Target, a STAS domain-containing protein from Lentisphaerota: MPRVFFMVKYEEVEGRLICYFEGRMDTANSTKLEDEVFDHVLRKRIPTVFDLKEVNFVSSAFFRICIKAARATKEMKLTIINAAPFVKDGFKITGLDKIMDIQ

Starting design, a 79-residue minibinder: MEEINLENLSEDELKMLIIDFFVEILDLEEEEGVDTEKIKEIIKYIEKVIKFVPNPKAKIAYERFLKDYKERLKKLEEQ

In silico complex, binder last:
């Protein structure tokens, strides 16, 4: 069986939900993850962090996940950490850094 | 909506307008009985706004968002 090249793990640490994304966040993988991630964010309704340390590719479908999560966290803003420079540039180019915290 | 003068908006304002429209599409998709005709209207307006965005890399990124979403919309209409 081929190994899964993508996943999300969830951890609640000090009142924050941390979503650890791993692998290629291309359109297919992101579409498969979209509902699961959104359900976790809505269920917790606490400050949320997306850790992109292990993400090696992003797509518009992944940015859609980020937008949905940012809306679900409202005034607490979604925080993005450990994104590679080219990923950070994607957030900045599209203006998504205005609705979420890109560290 | 048609009363907004896009020529006078800054790049940041144009980007925020585009993002707000994408967010509105997400809200419509969550409603019972997805109003695909309304979503199509919003997509056409986003296309209009993109033409005023000065940064060519931003235009390309937004055009990719729209292309992907149009493919999604076709699948939604086939259900």
């Amino acid at each position: 069986m081929p190994r899964v090249f993508f996943m999300v793990k969830y951890e609640e640490v000090e009142g924050r939900l941390i979503c650890y994304f791993e692998g290629r966040m291309d359109t297919a993988n992101s579409t498969k993850l979209e509902d699961e991630v959104f359900d976790h964010v809505l269920r917790k309704r606490i400050p949320t962090v997306f850790d992109l340390k292990e993400v090696n590719f992003v797509s518009s479908a992944f940015f859609r996940i980020c937008i949905k999560a940012a809306r679900a966290t409202k005034e607490m803003k979604l925080t993005i950490i450990n994104a590679a420079p080219f990923v950070k540039d994607g957030f900045k180019i599209t203006g998504l850094d205005k609705i979420m915290d890109i560290q | 909506m048609e009363e907004i003068n896009l020529e006078n908006l800054s790049e940041d304002e144009l980007k925020m307008l585009i993002i707000d429209f994408f967010v509105e599409i997400l809200d419509l998709e969550e409603e019972e009985g997805v109003d695909t005709e309304k979503i199509k209207e919003i997509i056409k307006y986003i296309e209009k706004v993109i033409k005023f965005v000065p940064n060519p890399k931003a235009k390309i990124a937004y055009e990719r968002f729209l292309k992907d979403y149009k493919e999604r919309l076709k699948k939604l209409e086939e259900q």

The site was almost entirely helical. One part held target S60, A61, F63, R64, I67, K68 and R71, mixing hydrophobic and basic side chains. Another ran from target K92 to I99 and included the loop residue G95, while target T31, E34, D35 and F38 lay at the margin. The starting design engaged this surface with helices 1 and 3. Every structure and outcome here came from a predictive model, and no binding was measured.

All mutations were in the binder, and the parent was always the best design up to that point.

## Mutant 1: positions 16, 23 and 26

M16->S, V23->L and L26->I all fell in helix 1. M16 had rested against target K98, V23 against target R71, and L26 against target R64, I67 and K68. Relative to the starting design, the mutant was predicted to bind better, and it became the parent.

L23 kept target R71 and also reached I67. I26 held target I67 and K68 but let go of R64, S16 only grazed target K98, and binder I19 picked up target I99. The longer leucine may have covered the hydrophobic surface more fully, though no single mutation could be credited.

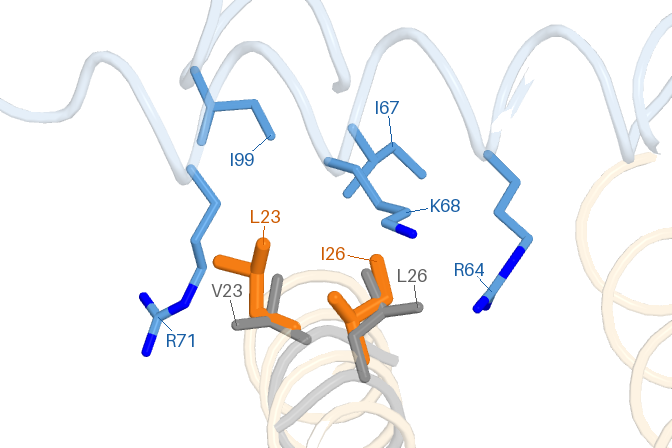
L26->I and V23->L near target R64, I67, K68 and R71, with old side chains in gray, new ones in orange and target residues in blue. Here and below, any dashes link polar atoms that lie close in one sampled model; the text follows the consensus of the predictions, so the two can differ.

## Mutant 2: positions 19, 62 and 65

I19->F in helix 1 came with Y62->D and F65->W in helix 3. I19 had contacted target L96 and I99, and F65 target S60 and F63. Y62 had lain against target T94 and hydrogen-bonded to its backbone. Given these mutations, the mutant was expected to fall far short of the parent.

The model could not place it reliably on the target. Two larger side chains may have crowded the interface, or a charge may have been a poor substitute for the ring at 62.

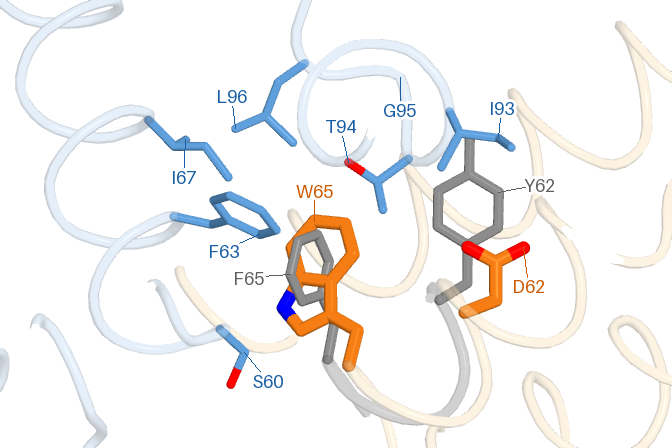
F65->W and Y62->D with target S60, F63, I93, T94 and L96.

## Mutant 3: positions 58 and 68

A58->N and D68->G altered helix 3, where A58 had brushed target I93 and D68 had hydrogen-bonded to target S60. Engineered into the parent, the pair greatly loosened predicted binding.

No dependable complex emerged. Glycine removed the hydrogen-bonding side chain and tends to destabilize helices, so it was a plausible cause, but N58 could have contributed.

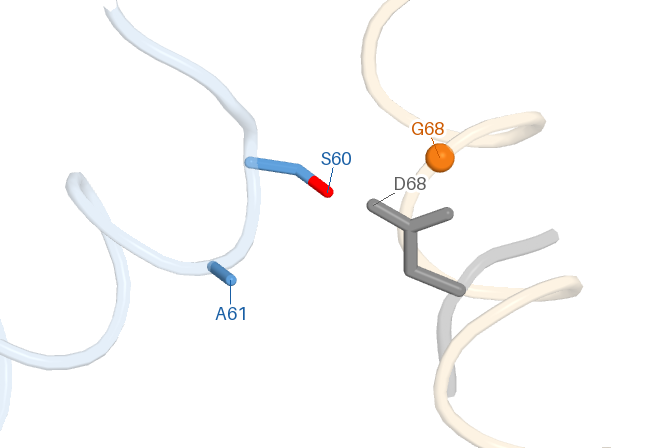
D68->G beside target S60 and A61.

## Mutant 4: position 62

Y62->G removed the helix 3 side chain that had packed against target T94 and bonded to its backbone. This mutation was expected to lower affinity, and the parent stayed.

G62 made no lasting contact, and a new hydrogen bond from binder K15 to the backbone of target K92 did not compensate. The loss probably reflected the missing ring, perhaps compounded by a more flexible helix.

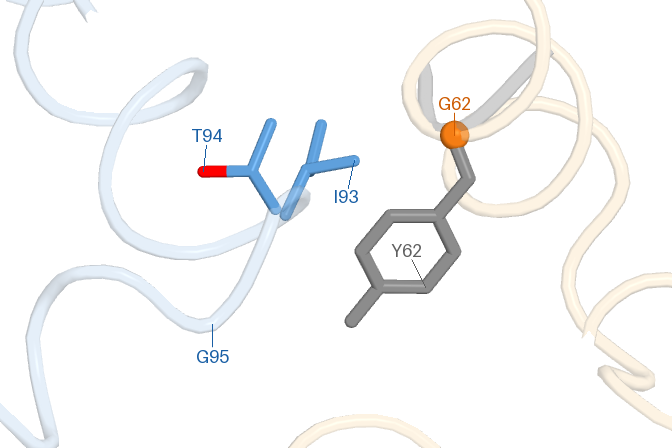
Y62->G beside target I93, T94 and G95.

## Mutant 5: position 69

Y69->F removed a hydroxyl from helix 3. The tyrosine had both leaned on target R64 and hydrogen-bonded to it. Were the binder to take on this mutation, the model indicated, binding would improve, so the mutant became the parent.

F69 made only glancing contact with target R64, so the contacts did not explain the gain. The hydrogen bond was evidently dispensable, possibly because it did not repay the cost of taking the hydroxyl out of water.

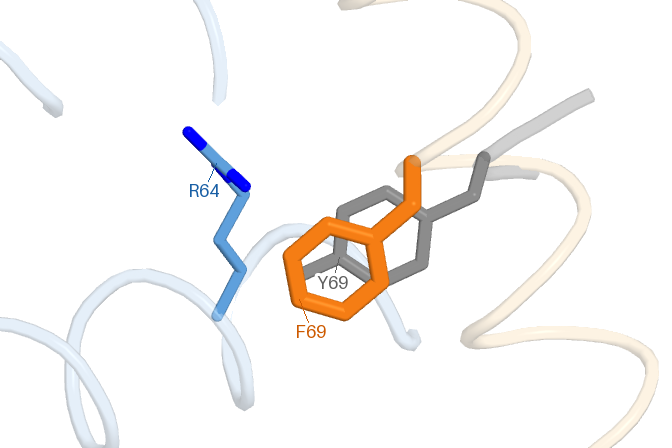
Y69->F beside target R64.

## Mutant 6: positions 29, 65 and 72

This mutant combined E29->M, F65->M and R72->Y. E29 in helix 1 had formed a salt bridge with target R64. In helix 3, R72 had sat near that same positive charge, and F65 had packed against target S60, F63, T94 and L96. The mutant showed greatly reduced binding in the prediction.

M29 and Y72 found no stable partners, and M65 retained only target S60. Binder D68 gained a salt bridge to target R64, but this apparently could not offset the loss of the E29 bridge and of most packing at 65.

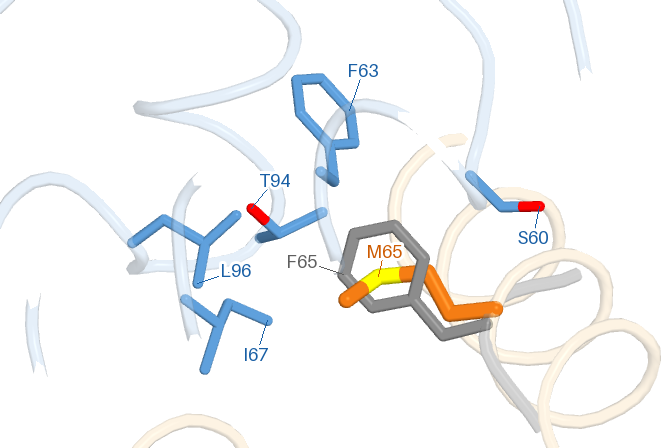
F65->M with target S60, F63, I67, T94 and L96.

## Mutant 7: position 68

D68->V replaced a helix 3 aspartate that, in this parent, had nestled against target S60 and A61, hydrogen-bonding to the serine and to the alanine's backbone. Relative to the parent, the mutant was predicted to bind far worse.

Its position on the target became uncertain. A carboxylate can accept hydrogen bonds from both a hydroxyl and a backbone amide, whereas a valine side chain accepts none and would probably leave those groups unsatisfied.

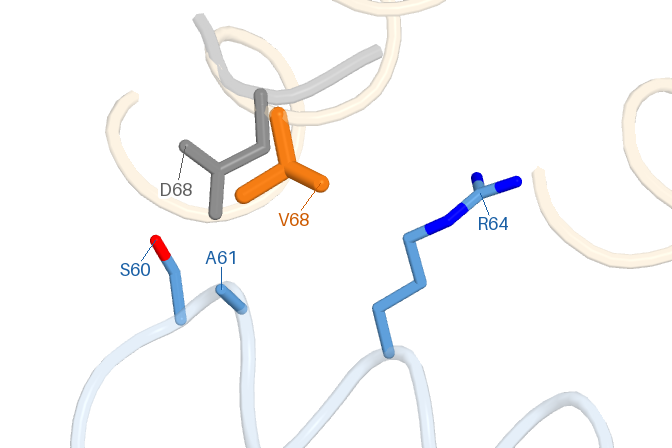
D68->V laid onto the parent's pose, with target S60, A61 and R64.

## Mutant 8: position 68

D68->L put a longer hydrophobic residue in place of the same aspartate, the partner of target S60 and A61. Given leucine, the mutant was expected to fall well below the parent in binding.

Again the model found no trustworthy arrangement. Leucine resembles aspartate in shape and suits helices better than valine does, which pointed to the missing carboxylate as the problem in both mutants.

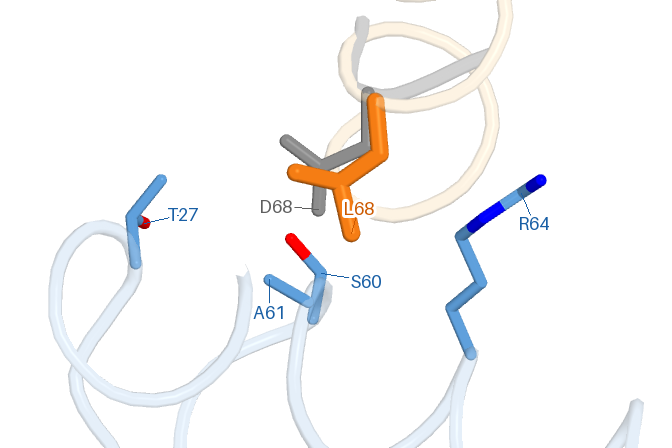
D68->L laid onto the parent's pose, with target T27, S60, A61 and R64.

## Mutant 9: positions 26, 58 and 65

I26->Y in helix 1 accompanied A58->I and F65->L in helix 3. I26 had contacted target I67 and K68, A58 had grazed target I93, and F65 had covered target S60, F63, T94 and L96. Together the mutations sharply weakened modelled binding.

The mutant did not dock convincingly. Extra bulk at 26 or 58 may have kept the helices from seating, but the separate effects were unresolved.

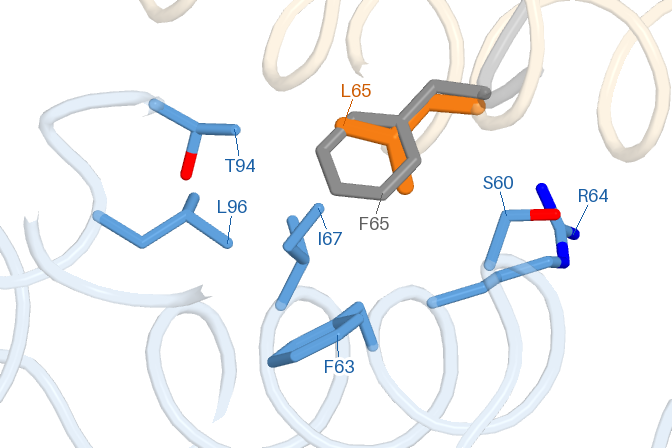
F65->L laid onto the parent's pose, with target S60, F63, R64, I67, T94 and L96.

## Mutant 10: positions 65, 68 and 69

F65->Y, D68->K and F69->Y all lay in helix 3. F65 had packed around target F63 and L96, D68 had bonded to target S60 and A61, and F69 had just reached target R64. These mutations were expected to lower affinity greatly.

No reliable binding mode remained. Lysine removed the hydrogen-bond acceptor at 68 and brought positive charge near target R64, a likely liability. Y65 may also have buried a hydroxyl, and Y69 undid an earlier gain.

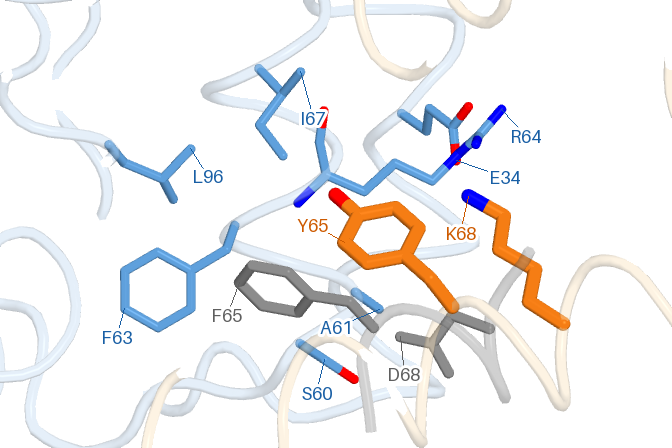
F65->Y and D68->K laid onto the parent's pose, with target S60, A61, F63, R64 and L96.

## Mutant 11: positions 19, 58 and 75

This mutant carried I19->Q, A58->M and K75->S. I19 in helix 1 had packed against target G95, L96 and I99, while A58 and K75 had lightly touched target I93 and T31, respectively. The predicted result was a large loss of binding.

Q19 lay against target G95 and bonded to its backbone, but gave up L96 and I99. M58 packed against target I93, S75 lost contact, and binder I26 regained target R64. Binder K15 also lost its hydrogen bond to the target I93 backbone. The new contacts were probably poor compensation for that bond and for the hydrophobic packing at 19.

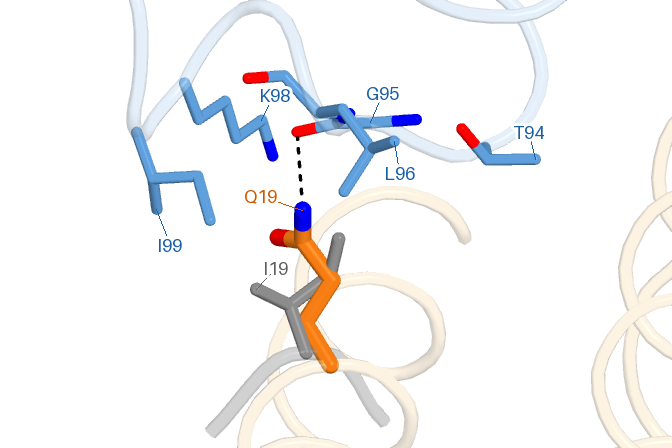
I19->Q with target T94, G95, L96, K98 and I99.

## Mutant 12: positions 30, 62 and 68

E30->N in helix 1 joined Y62->N and D68->V in helix 3. E30 had rested on target F38 and formed a salt bridge with target K68. Y62 had engaged target T94, and D68 target S60 and A61. The mutant showed much weaker computed binding.

The model could not settle on a complex. D68->V had done as much alone, so little could be learned about either asparagine.

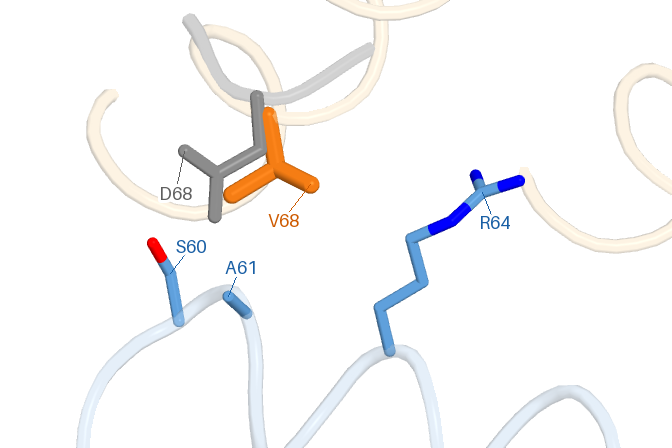
D68->V laid onto the parent's pose, with target S60, A61 and R64.

## Mutant 13: positions 16 and 55

S16->A changed a helix 1 residue that had skimmed target K98, and N55->M a loop residue that had lain against target I93. The mutant was predicted to bind about as well as the parent, which was retained.

A16 had no persistent contact, and M55 packed against target I93 as the asparagine had. Both positions seemed peripheral enough to tolerate these substitutions.

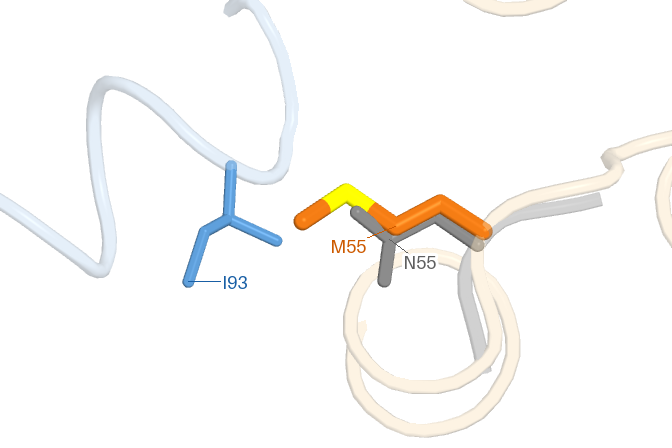
N55->M beside target I93.

## Mutant 14: positions 15, 19 and 29

K15->H, I19->V and E29->Y changed helix 1. K15 had bonded to the target I93 backbone, I19 had packed against target G95, L96 and I99, and E29 had paired with target R64. Given all three, the mutant was expected to trail the parent by a wide margin.

It could not be positioned with confidence. Shorter side chains at 15 and 19 may have failed to reach their partners, and tyrosine could not form the salt bridge. Any of these might have mattered.

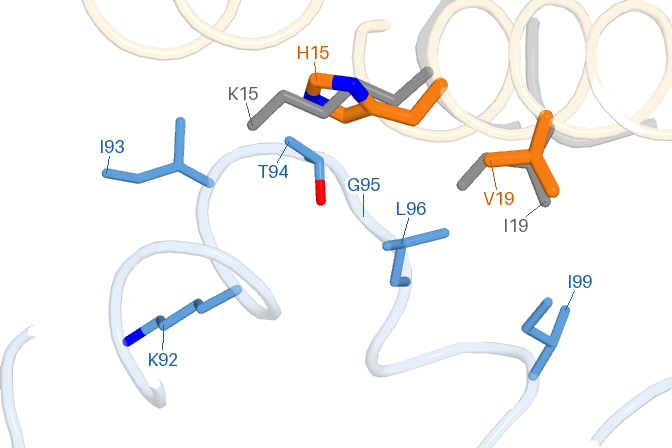
I19->V and K15->H with target K92, I93, G95, L96 and I99.

## Mutant 15: positions 62 and 65

Y62->F and F65->L changed helix 3. Y62 had packed against target T94 and bonded to its backbone, and F65 had contacted target S60, F63, T94 and L96. Engineered into the parent, the pair tightened predicted binding, and this mutant became the new parent.

F62 kept the packing against target T94 without the hydrogen bond. Set beside Y62->G, this suggested that the ring mattered more than the hydroxyl. L65 kept target S60 and F63 and exchanged T94 and L96 for R64 and I67. Binder R72 gained a salt bridge to target D35, although binder E29 came near the like charge of target E34.

The smaller leucine may have let helix 3 settle differently, but neither mutation was tested alone. Since F65->L was also in mutant 9, its companions probably accounted for the contrast.

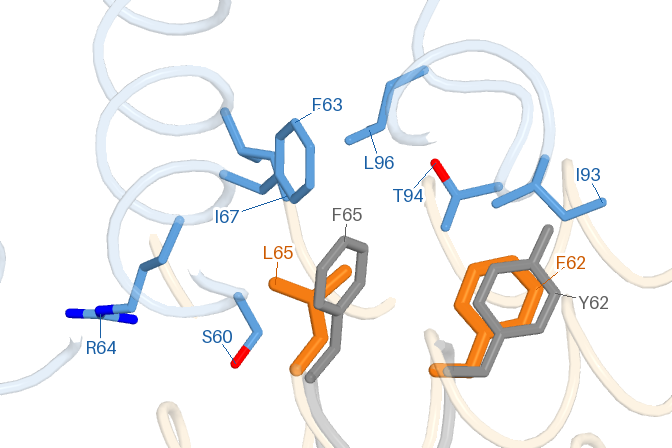
F65->L and Y62->F with target S60, F63, R64, I67 and T94.

## Mutant 16: position 71

E71->A shortened a helix 3 residue that had made no consistent contact with the target. The mutation was expected to leave affinity essentially intact, and the parent was kept.

A71 made no contact either, as would fit a position outside the interface.

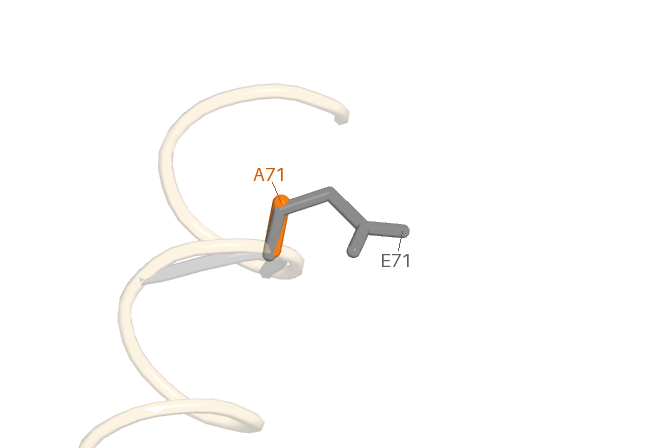
E71->A, with no target residue close enough to be drawn.

## Mutant 17: positions 30, 45 and 55

This mutant combined E30->D in helix 1, Y45->F in helix 2 and N55->S in a loop. E30 had packed against target F38 and paired with target K68. Y45 had no regular target partner, and N55 had only brushed target I93. Were the binder to take on all three, the modelled result would be a severe loss of binding.

The model gave no credible placement. Aspartate kept the charge but may have been too short to serve both target F38 and K68. Effects of F45 or S55 on the binder's own fold could not be excluded.

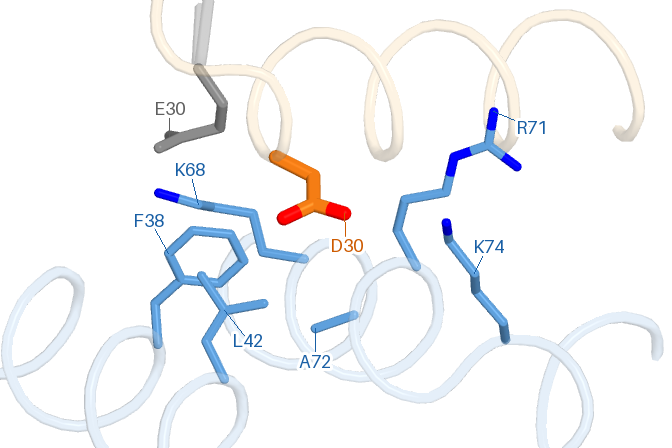
E30->D laid onto the parent's pose, with target F38, K68 and R71.

## The best design and what the target favored

Mutant 15 was the best overall, carrying M16->S, V23->L, L26->I, Y62->F, F65->L and Y69->F. It was predicted to bind far better than the starting design, with a confidently modelled interface.

Final sequence: MEEINLENLSEDELKSLIIDFFLEIIDLEEEEGVDTEKIKEIIKYIEKVIKFVPNPKAKIAFERLLKDFKERLKKLEEQ

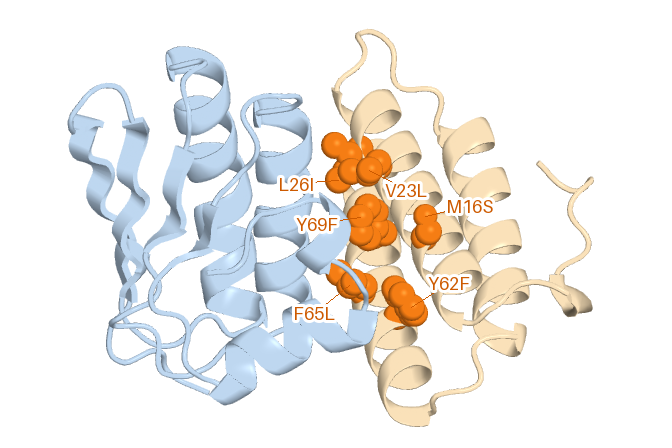
The whole final complex, with the target in pale blue, the binder in pale orange and side chains that differ from the start as orange spheres.

The predictions most clearly favored aspartate at binder position 68, hydrogen-bonded to target S60 and the A61 backbone. Every mutant that replaced it fared far worse, including two with no other mutation.

They also favored hydrophobic side chains of the right size. In helix 1, binder I19 covered target G95, L96 and I99, while binder L23 and I26 between them packed against target I67, K68 and R71. In helix 3, the preferred set was a ring at 62 against target T94, leucine at 65 against target F63 and I67, and phenylalanine at 69 beside target R64. Neither ring needed a hydroxyl.

Around this core, the best design paired binder D27, E29 and E30 with target R71, R64 and K68, respectively, binder R72 with target D35, and binder K15 with the target I93 backbone. These looked worth keeping, although none was tested in isolation.

The predictions argued against replacing D68 or stripping the side chain from position 62. More tentatively, since the evidence came from combined mutations, they disfavored bulkier residues at 26, 58 and 65, and any departure from isoleucine at 19 or from the glutamates at 29 and 30. Binder positions 16 and 71 appeared the most forgiving.